Mutating a minibinder against 3-hydroxyacyl-CoA dehydrogenase type-2

A phenylalanine on one helix of 3-hydroxyacyl-CoA dehydrogenase type-2 is the landmark of the site examined here. Beside it runs a β-strand with backbone groups available for pairing, and beyond that lies another helix. The binder is a 73-residue miniprotein. All structures are computed, and every verdict on binding comes from a prediction of the interface, with nothing measured.

Target sequence: MVNTVGTFNVIRLSVGLIGENEPDANGERGVVINTASIAAFEGQMGQAGYSASKGGIVGMTLPIARDLSSQGIRVVTIAPGLFKTPLFEALPEKVVAFLEKSVPFPSRLGKPSEFAQLVQSIIENPMLNGETIRLDGAVRMQP

Starting binder sequence: SLLLKVLEKMADKLIGGATLAVIPDPKKNSYEKLLFSLDPSPIEVDDENVTIESGEVDIDGEKYYVDVIKVNQ

Computed backbone of the complex, before any changes:
């Protein structure tokens, strides 16, 4: 898993590359999109390190976005909830069904296509900047 | 759209904790996307308008896998 320090270093490299780009008509050079987790907000027992790592990604989003604003570089973080991924597909169907009930609406795992739609929206909407967006169906993780 | 199709193919890596750098090319109305992760799994999109080049980069002594995705329209 990419940790807080690793994410920061990837952002620094990315900024170097984006910074060489010419700004568009609106002054934008590019956007960096990080992935955290809802564990940054409501970690479960035994996940203190994971939650801290994801919390660091959330916490650095706004200050980095402010630091880069003069260069026309946006920084946005997505905090996904429970998504249909290879890790979840390895779980028994009964366990997945139980977890899906914890999602108030739509009472299922999020789909990769729904994650992609948000990424596309971030790319195309320059007013999304310096923010962490939960994409989680209003789930709040049990302790 | 082709952009959304490409993003769907990247989604598993992104959800797993990757970082995406999006570098528009205003002269060509296109985007270069660099996906940084610890996941070596290939991203493949079967479309003649998409080029994907994959490699490794060392960032402060830690190896990352980079997928460089270009959409030609």
């Amino acid at each position: 898993m990419v940790n807080t320090v690793g994410t920061f270093n990837v952002i620094r490299l990315s900024v170097g590359l984006i910074g060489e780009n010419e700004p568009d008509a609106n002054g934008e050079r590019g956007v960096v999109i990080n992935t955290a987790s809802i564990a940054a907000f409501e970690g479960q027992m035994g996940q203190a390190g994971y939650s801290a790592s994801k919390g660091g990604i959330v916490g650095m989003t706004l200050p980095i976005a402010r630091d880069l604003s003069s260069q026309g570089i946006r920084v946005v973080t997505i905090a996904p909830g429970l998504f249909k991924t290879p890790l979840f597909e390895a779980l028994p169907e009964k366990v997945v069904a139980f977890l899906e009930k914890s999602v108030p609406f739509p009472s299922r795992l999020g789909k990769p296509s729904e994650f992609a739609q948000l990424v596309q929206s971030i790319i195309e909407n320059p007013m999304l900047n310096g923010e962490t967006i939960r994409l989680d169906g209003a789930v709040r993780m049990q302790p | 759209s082709l952009l959304l199709k490409v993003l769907e193919k990247m989604a598993d890596k992104l959800i797993g904790g990757a970082t995406l750098a999006v570098i528009p090319d205003p002269k060509k109305n296109s985007y270069e996307k660099l996906l940084f992760s610890l996941d070596p799994s290939p991203i493949e999109v079967d479309d003649e308008n998409v080029t994907i080049e994959s490699g490794e980069v060392d960032i402060d002594g830690e190896k990352y896998y980079v997928d460089v995705i270009k959409v030609n329209q």

In the starting model, the binder's first helix lies along the target helix bearing that phenylalanine, F115. Binder A18, L20 and V22 pair through their backbones with target T35, I33 and V31, while binder F36, I59 and Y64 gather around target V10. Each mutant is built on the incumbent, the best design so far, and compared with it. Mutations always refer to the binder.

1. L14H/F36L ranks lower than the starting design. Binder L14, in the first helix, rests against target F115 and makes a backbone hydrogen bond to T35, while binder F36, in the second strand, covers target V10 and L13. Neither replacement keeps a steady contact with the target. Hydrophobic contact is thus lost in two places, and this mutant alone cannot show which matters.

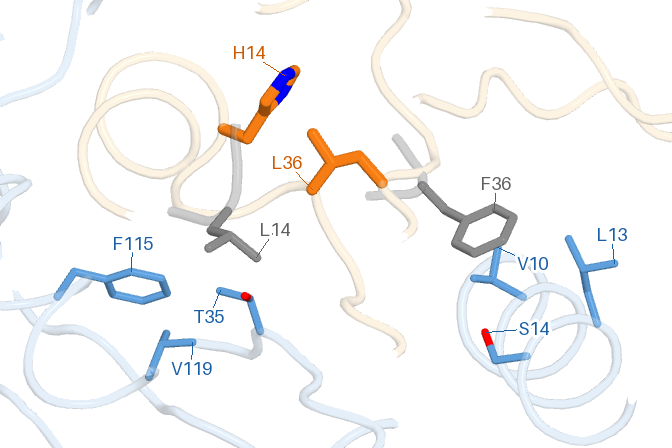
L14H and F36L near target V10, L13, T35 and F115, with old side chains in gray, new ones in orange and target residues in blue. Here and below, any dashes link polar atoms that lie close in one sampled model; the text counts only contacts that most of the models share.

2. F36L alone is predicted to be harmless, but brings no gain and is not kept. The leucine now reaches target V10 and L13 as the phenylalanine does, so an aromatic ring seems unnecessary. This points to L14H as the likely liability in the first mutant, perhaps because polar histidine suits the surface of target F115 poorly.

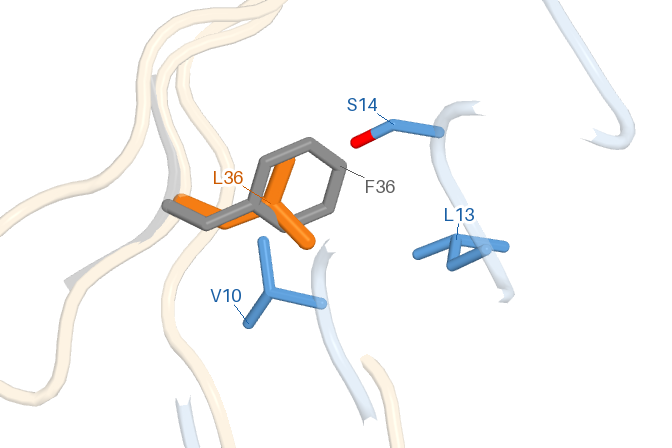
F36L beside target V10, L13 and S14.

3. L38M leaves the ranking about where it is. From a binder loop, leucine touches target M1 and V2, whereas the more flexible methionine finds no steady partner. That contact appears to contribute little, and the incumbent stands.

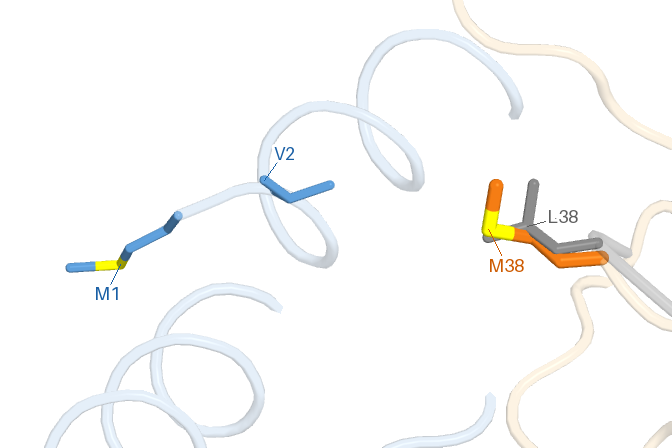
L38M with target M1 and V2.

4. L7F comes out behind in the prediction. Binder L7 sits on the first helix among target A116, V119, Q120 and I123. Phenylalanine meets the same residues, but nearby binder L3 loses touch with target Q120. The rigid ring may fit less well between the two helices, adding bulk without finding new partners.

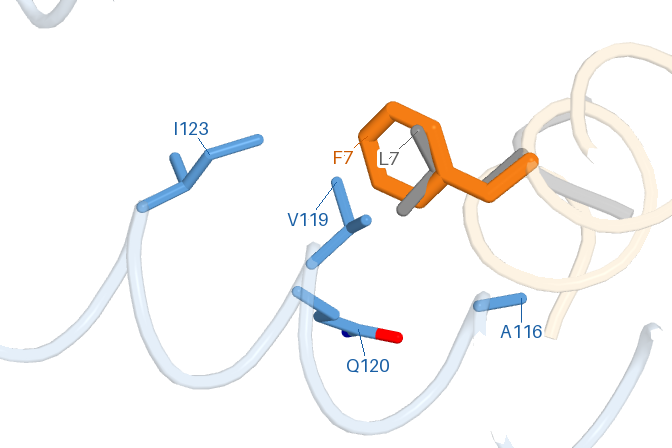
L7F among target A116, V119, Q120 and I123.

5. L20K/V22L ranks far lower. Both positions lie in the binder's first strand and keep their backbone pairing, but lysine gives up the side-chain contact with target I33, and L22 holds target I123 while losing its packing against V31. Hydrogen bonds from binder A18 to target T35 and from binder P24 to target N21 also disappear. A charge beside nonpolar I33 is a plausible cause, although neither mutation is tested separately.

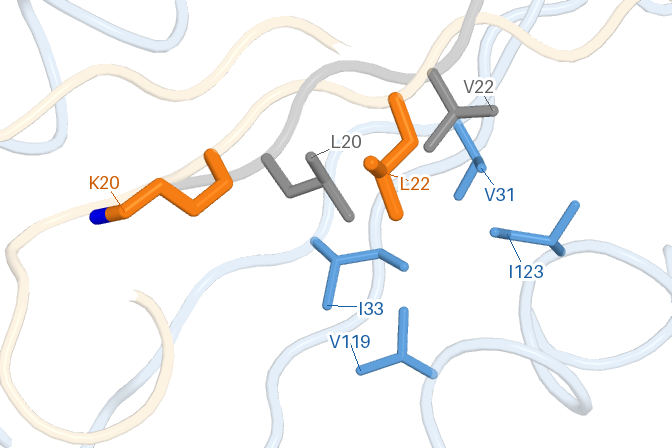
L20K and V22L facing target V31, I33, V119 and I123.

6. E8K/I52V comes out ahead in the prediction and becomes the incumbent. On the first helix, binder E8 touches target S113 and A116; the lysine retains S113 in this model. Position 52, in the third strand, has no steady target contact with either side chain. Elsewhere, binder S1 gains a hydrogen bond to target Q120 and binder I59 loses target L13. The charge reversal might suit nearby target E114, but no salt bridge is seen, and the credit belongs to the pair.

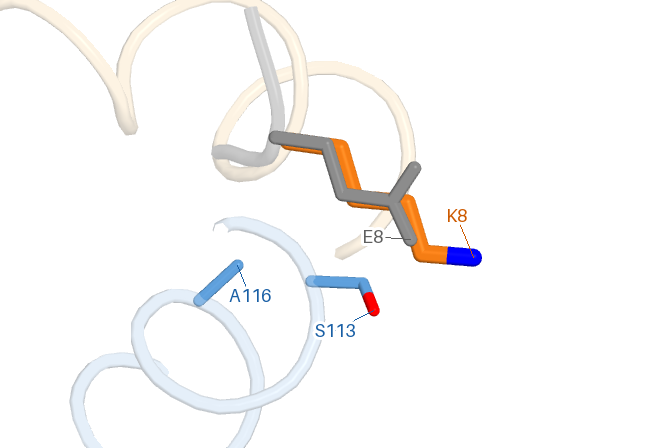
E8K next to target S113 and A116.

7. A18H is predicted to be harmful. This binder loop residue, just before the first strand, keeps its backbone pairing with target T35, and the histidine adds a contact with target N3. The ring may be awkward to accommodate where the backbones approach so closely, in which case the extra contact does not repay the cost.

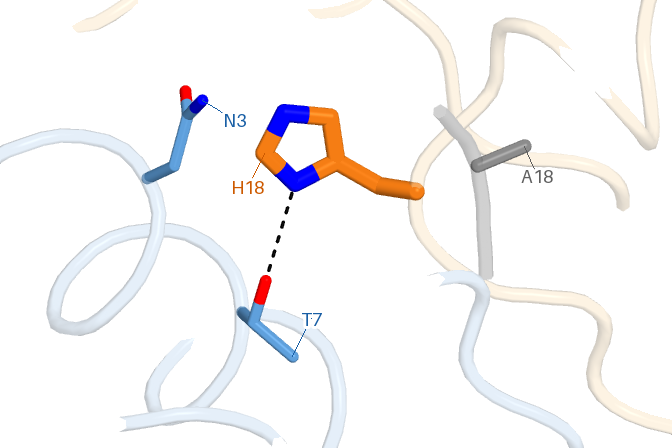
A18H near target N3 and T7.

8. L34I ranks higher and is carried forward. Either side chain, projecting from the binder's second strand, only grazes target L17, but binder A21 in the first strand now meets target I18. Isoleucine is β-branched and favors strand geometry, so it may help indirectly by settling the sheet against the target.

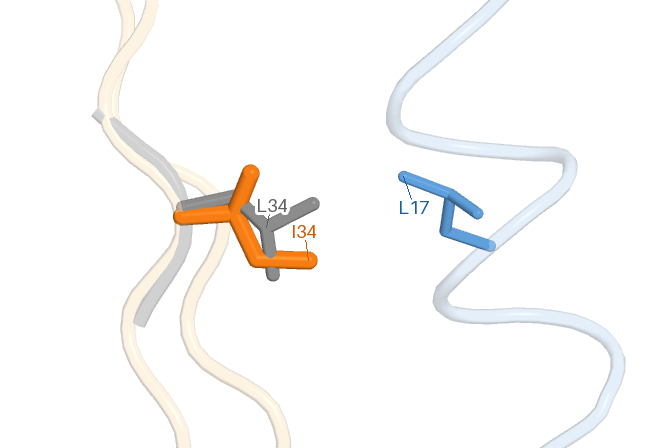
L34I beside target L17.

9. With I43V, the design ranks lower. Neither residue makes steady contact with the target from this binder loop. Binder A18 regains a backbone hydrogen bond to target T35, while binder A21 and P24 lose target I18 and G30, respectively. Removing one carbon may shift the binder's own packing, but the cause is uncertain.

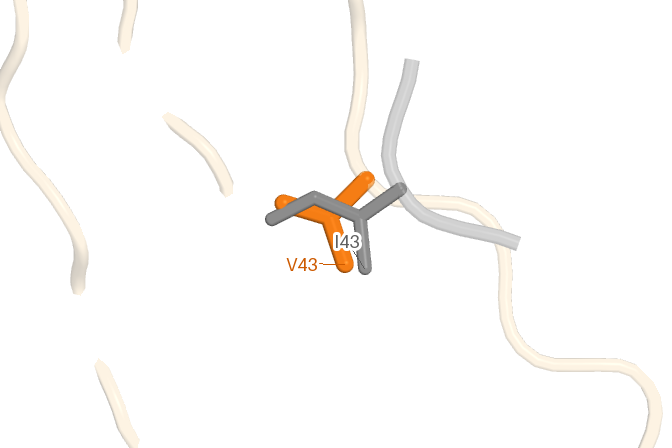
I43V, with no target residue close enough to be drawn.

10. I43V/E48P comes out about level with the incumbent and is not adopted. Both loop positions remain clear of the target. Proline restricts the backbone and might offset the cost of valine, but the contacts offer no explanation, and the penalty for I43V evidently depends on context.

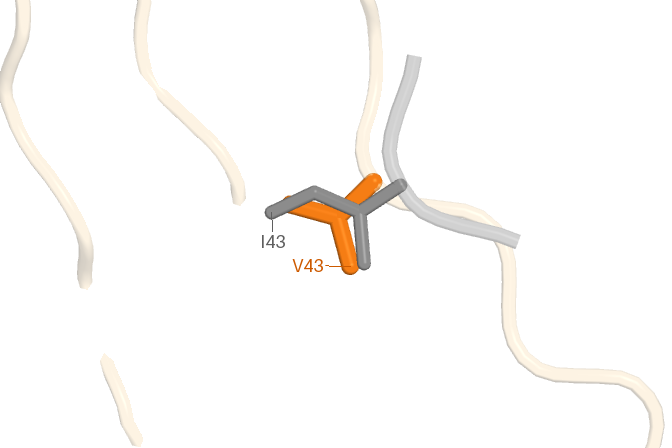
I43V in the double mutant, with no target residue near enough to show.

11. K33L is predicted to be helpful, and the incumbent takes it on. Position 33, in the binder's second strand, has no steady target contact before or after. Exchanging a flexible, charged side chain for a hydrophobic one could firm up the binder's fold, though the interface itself does not account for the gain.

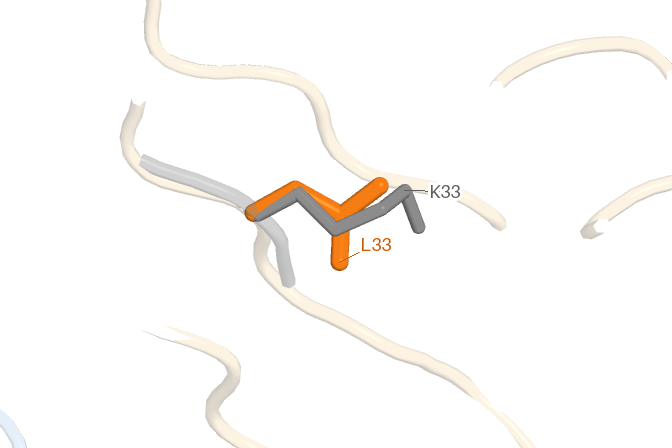
K33L, with no target residue within drawing range.

12. D12L/V45F makes no clear difference to the prediction. On the first helix, leucine extends the aspartate's contact with target P86 to T85 and P112, while binder I15 loses T85. Loop position 45 stays away from the target. The leucine may partly be taking over surface that is already covered, and neither mutation is kept.

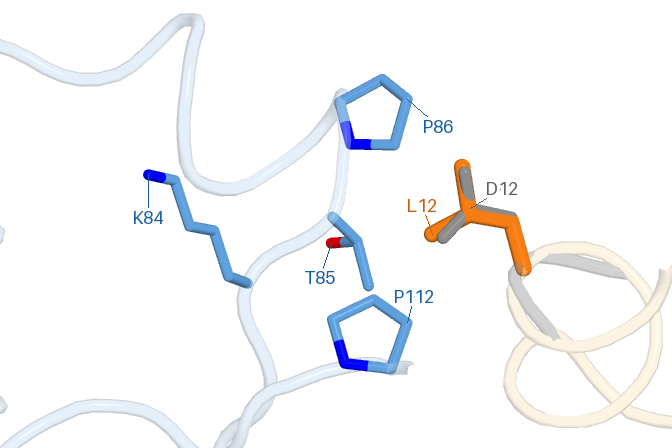
D12L near target K84, T85, P86 and P112.

13. For L14F, the predicted effect is neutral. Phenylalanine preserves the backbone hydrogen bond to target T35 and the contact with F115, and also packs against target I33, T35 and V119. This largely nonpolar recess seems to accept a benzene ring without rewarding it, so leucine stays.

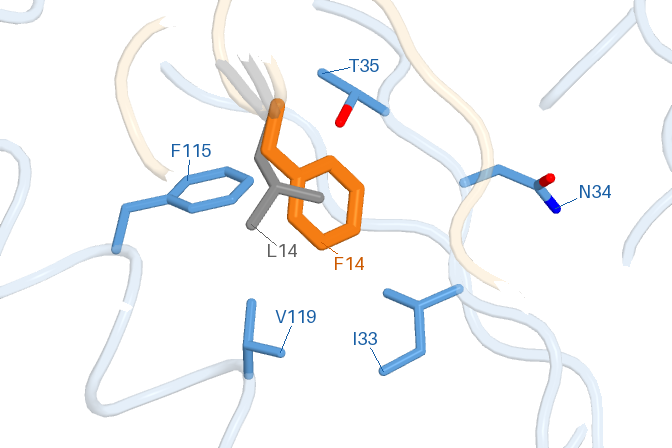
L14F among target I33, N34, T35, F115 and V119.

14. L14W comes out behind the incumbent in the prediction. Tryptophan keeps the bond to target T35 and touches F115 and V119, and binder I15 gains target P80, but the packing that phenylalanine makes on target I33 and T35 is absent. Taken together, the variants suggest that position 14 prefers a wholly nonpolar side chain no larger than phenylalanine.

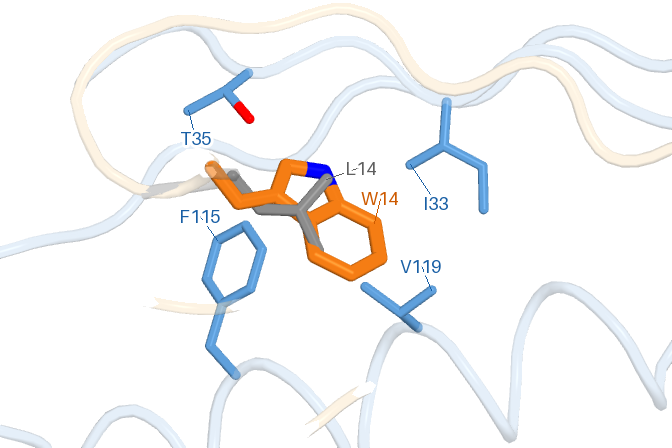
L14W with target I33, T35, F115 and V119.

15. I23V ranks alongside the incumbent, which is retained. In the binder's first strand, the shorter valine still meets target I18 and N21 but no longer reaches L17. Both side chains are hydrophobic and β-branched, which may matter more here than the extra reach.

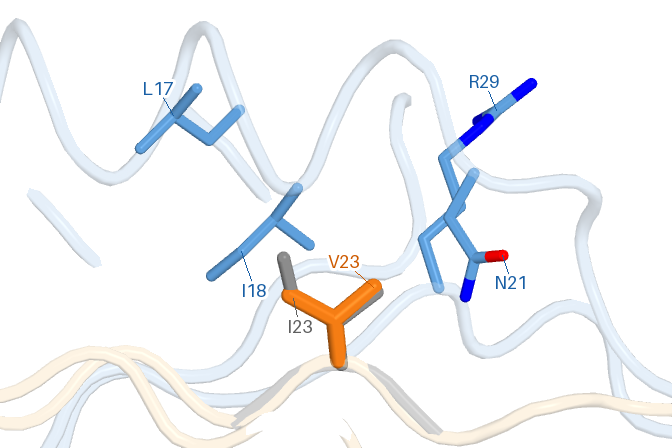
I23V near target L17, I18, N21 and R29.

16. K8T/V22W is predicted to be harmless, without earning a place. Threonine only brushes target S113 and A116, both of which the incumbent's lysine contacts. Tryptophan keeps the backbone pairing and the packing on target V31 and I123, and adds G30. Binder L3 gains target Q120, while binder L7, A21 and P24 lose target I123, S14 and G30, respectively. The two mutations could offset each other, but position 22 apparently has room for bulk, which casts further suspicion on the lysine in L20K/V22L.

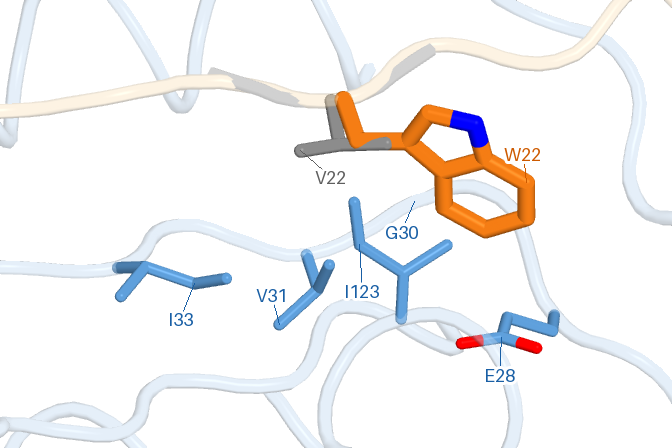
V22W beside target E28, G30, V31, I33 and I123.

17. Y65H neither raises nor lowers the ranking appreciably and is set aside. Binder Y64 lies against target V10, but its neighbor at position 65 in the fourth strand makes no steady target contact as tyrosine or histidine. This fits the way adjacent side chains point to opposite faces of a strand.

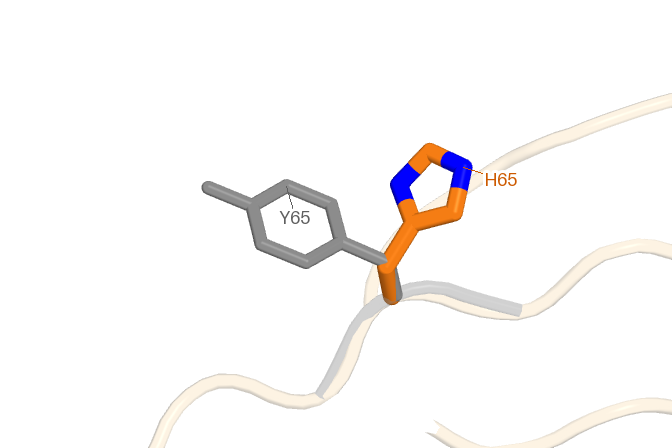
Y65H, with no target residue close enough to appear.

18. F36H comes out roughly even in the prediction, leaving the incumbent in place. Histidine stays against target V10 but lets go of L13. Since leucine is also tolerated here, this second-strand position appears undemanding in both shape and polarity.

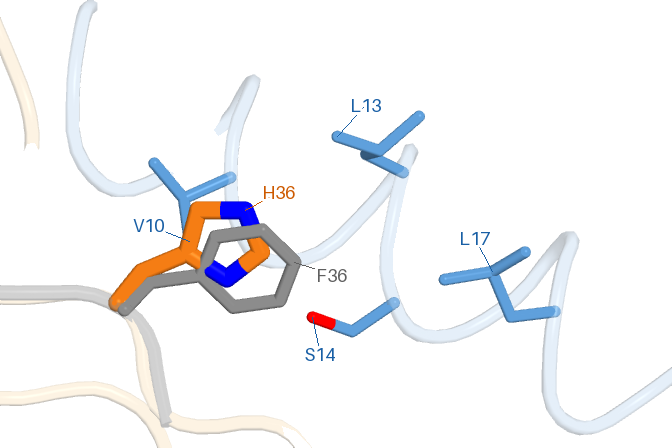
F36H near target V10, L13, S14 and L17.

The best design overall is mutant 11, which carries E8K/K33L/L34I/I52V. It ranks far higher than the starting design, and its interface is predicted with confidence.

Final binder sequence: SLLLKVLKKMADKLIGGATLAVIPDPKKNSYELILFSLDPSPIEVDDENVTVESGEVDIDGEKYYVDVIKVNQ

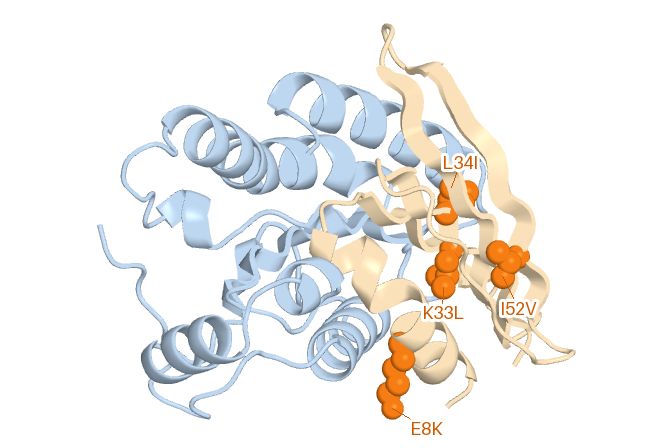
The final complex, with the target in pale blue, the binder in pale orange and side chains that differ from the start as orange spheres.

Against this target, the predictions favor a binder that pairs a strand with target V31, I33 and T35 and lays a hydrophobic helix face beside it. On that helix, they prefer leucine to phenylalanine at binder position 7, against target A116, V119, Q120 and I123, and leucine or phenylalanine at position 14, against target F115. Binder I15 completes that patch, though it is never varied. Along the paired segment, they favor alanine over histidine at 18 and nonpolar side chains at 20, 22 and 23. Binder positions 12, 36 and 38 appear more forgiving.

The changes to avoid, on the same predicted evidence, are a ring at binder position 7, histidine or tryptophan at 14, histidine at 18, I43V on its own, and L20K/V22L most of all. Extra contacts alone bring no dependable gain. The modelled improvements come from the margins of the interface and behind it: K8 together with V52, and L33 and I34 in the second strand. The predictions therefore favor preserving the central fit while refining the scaffold that presents it.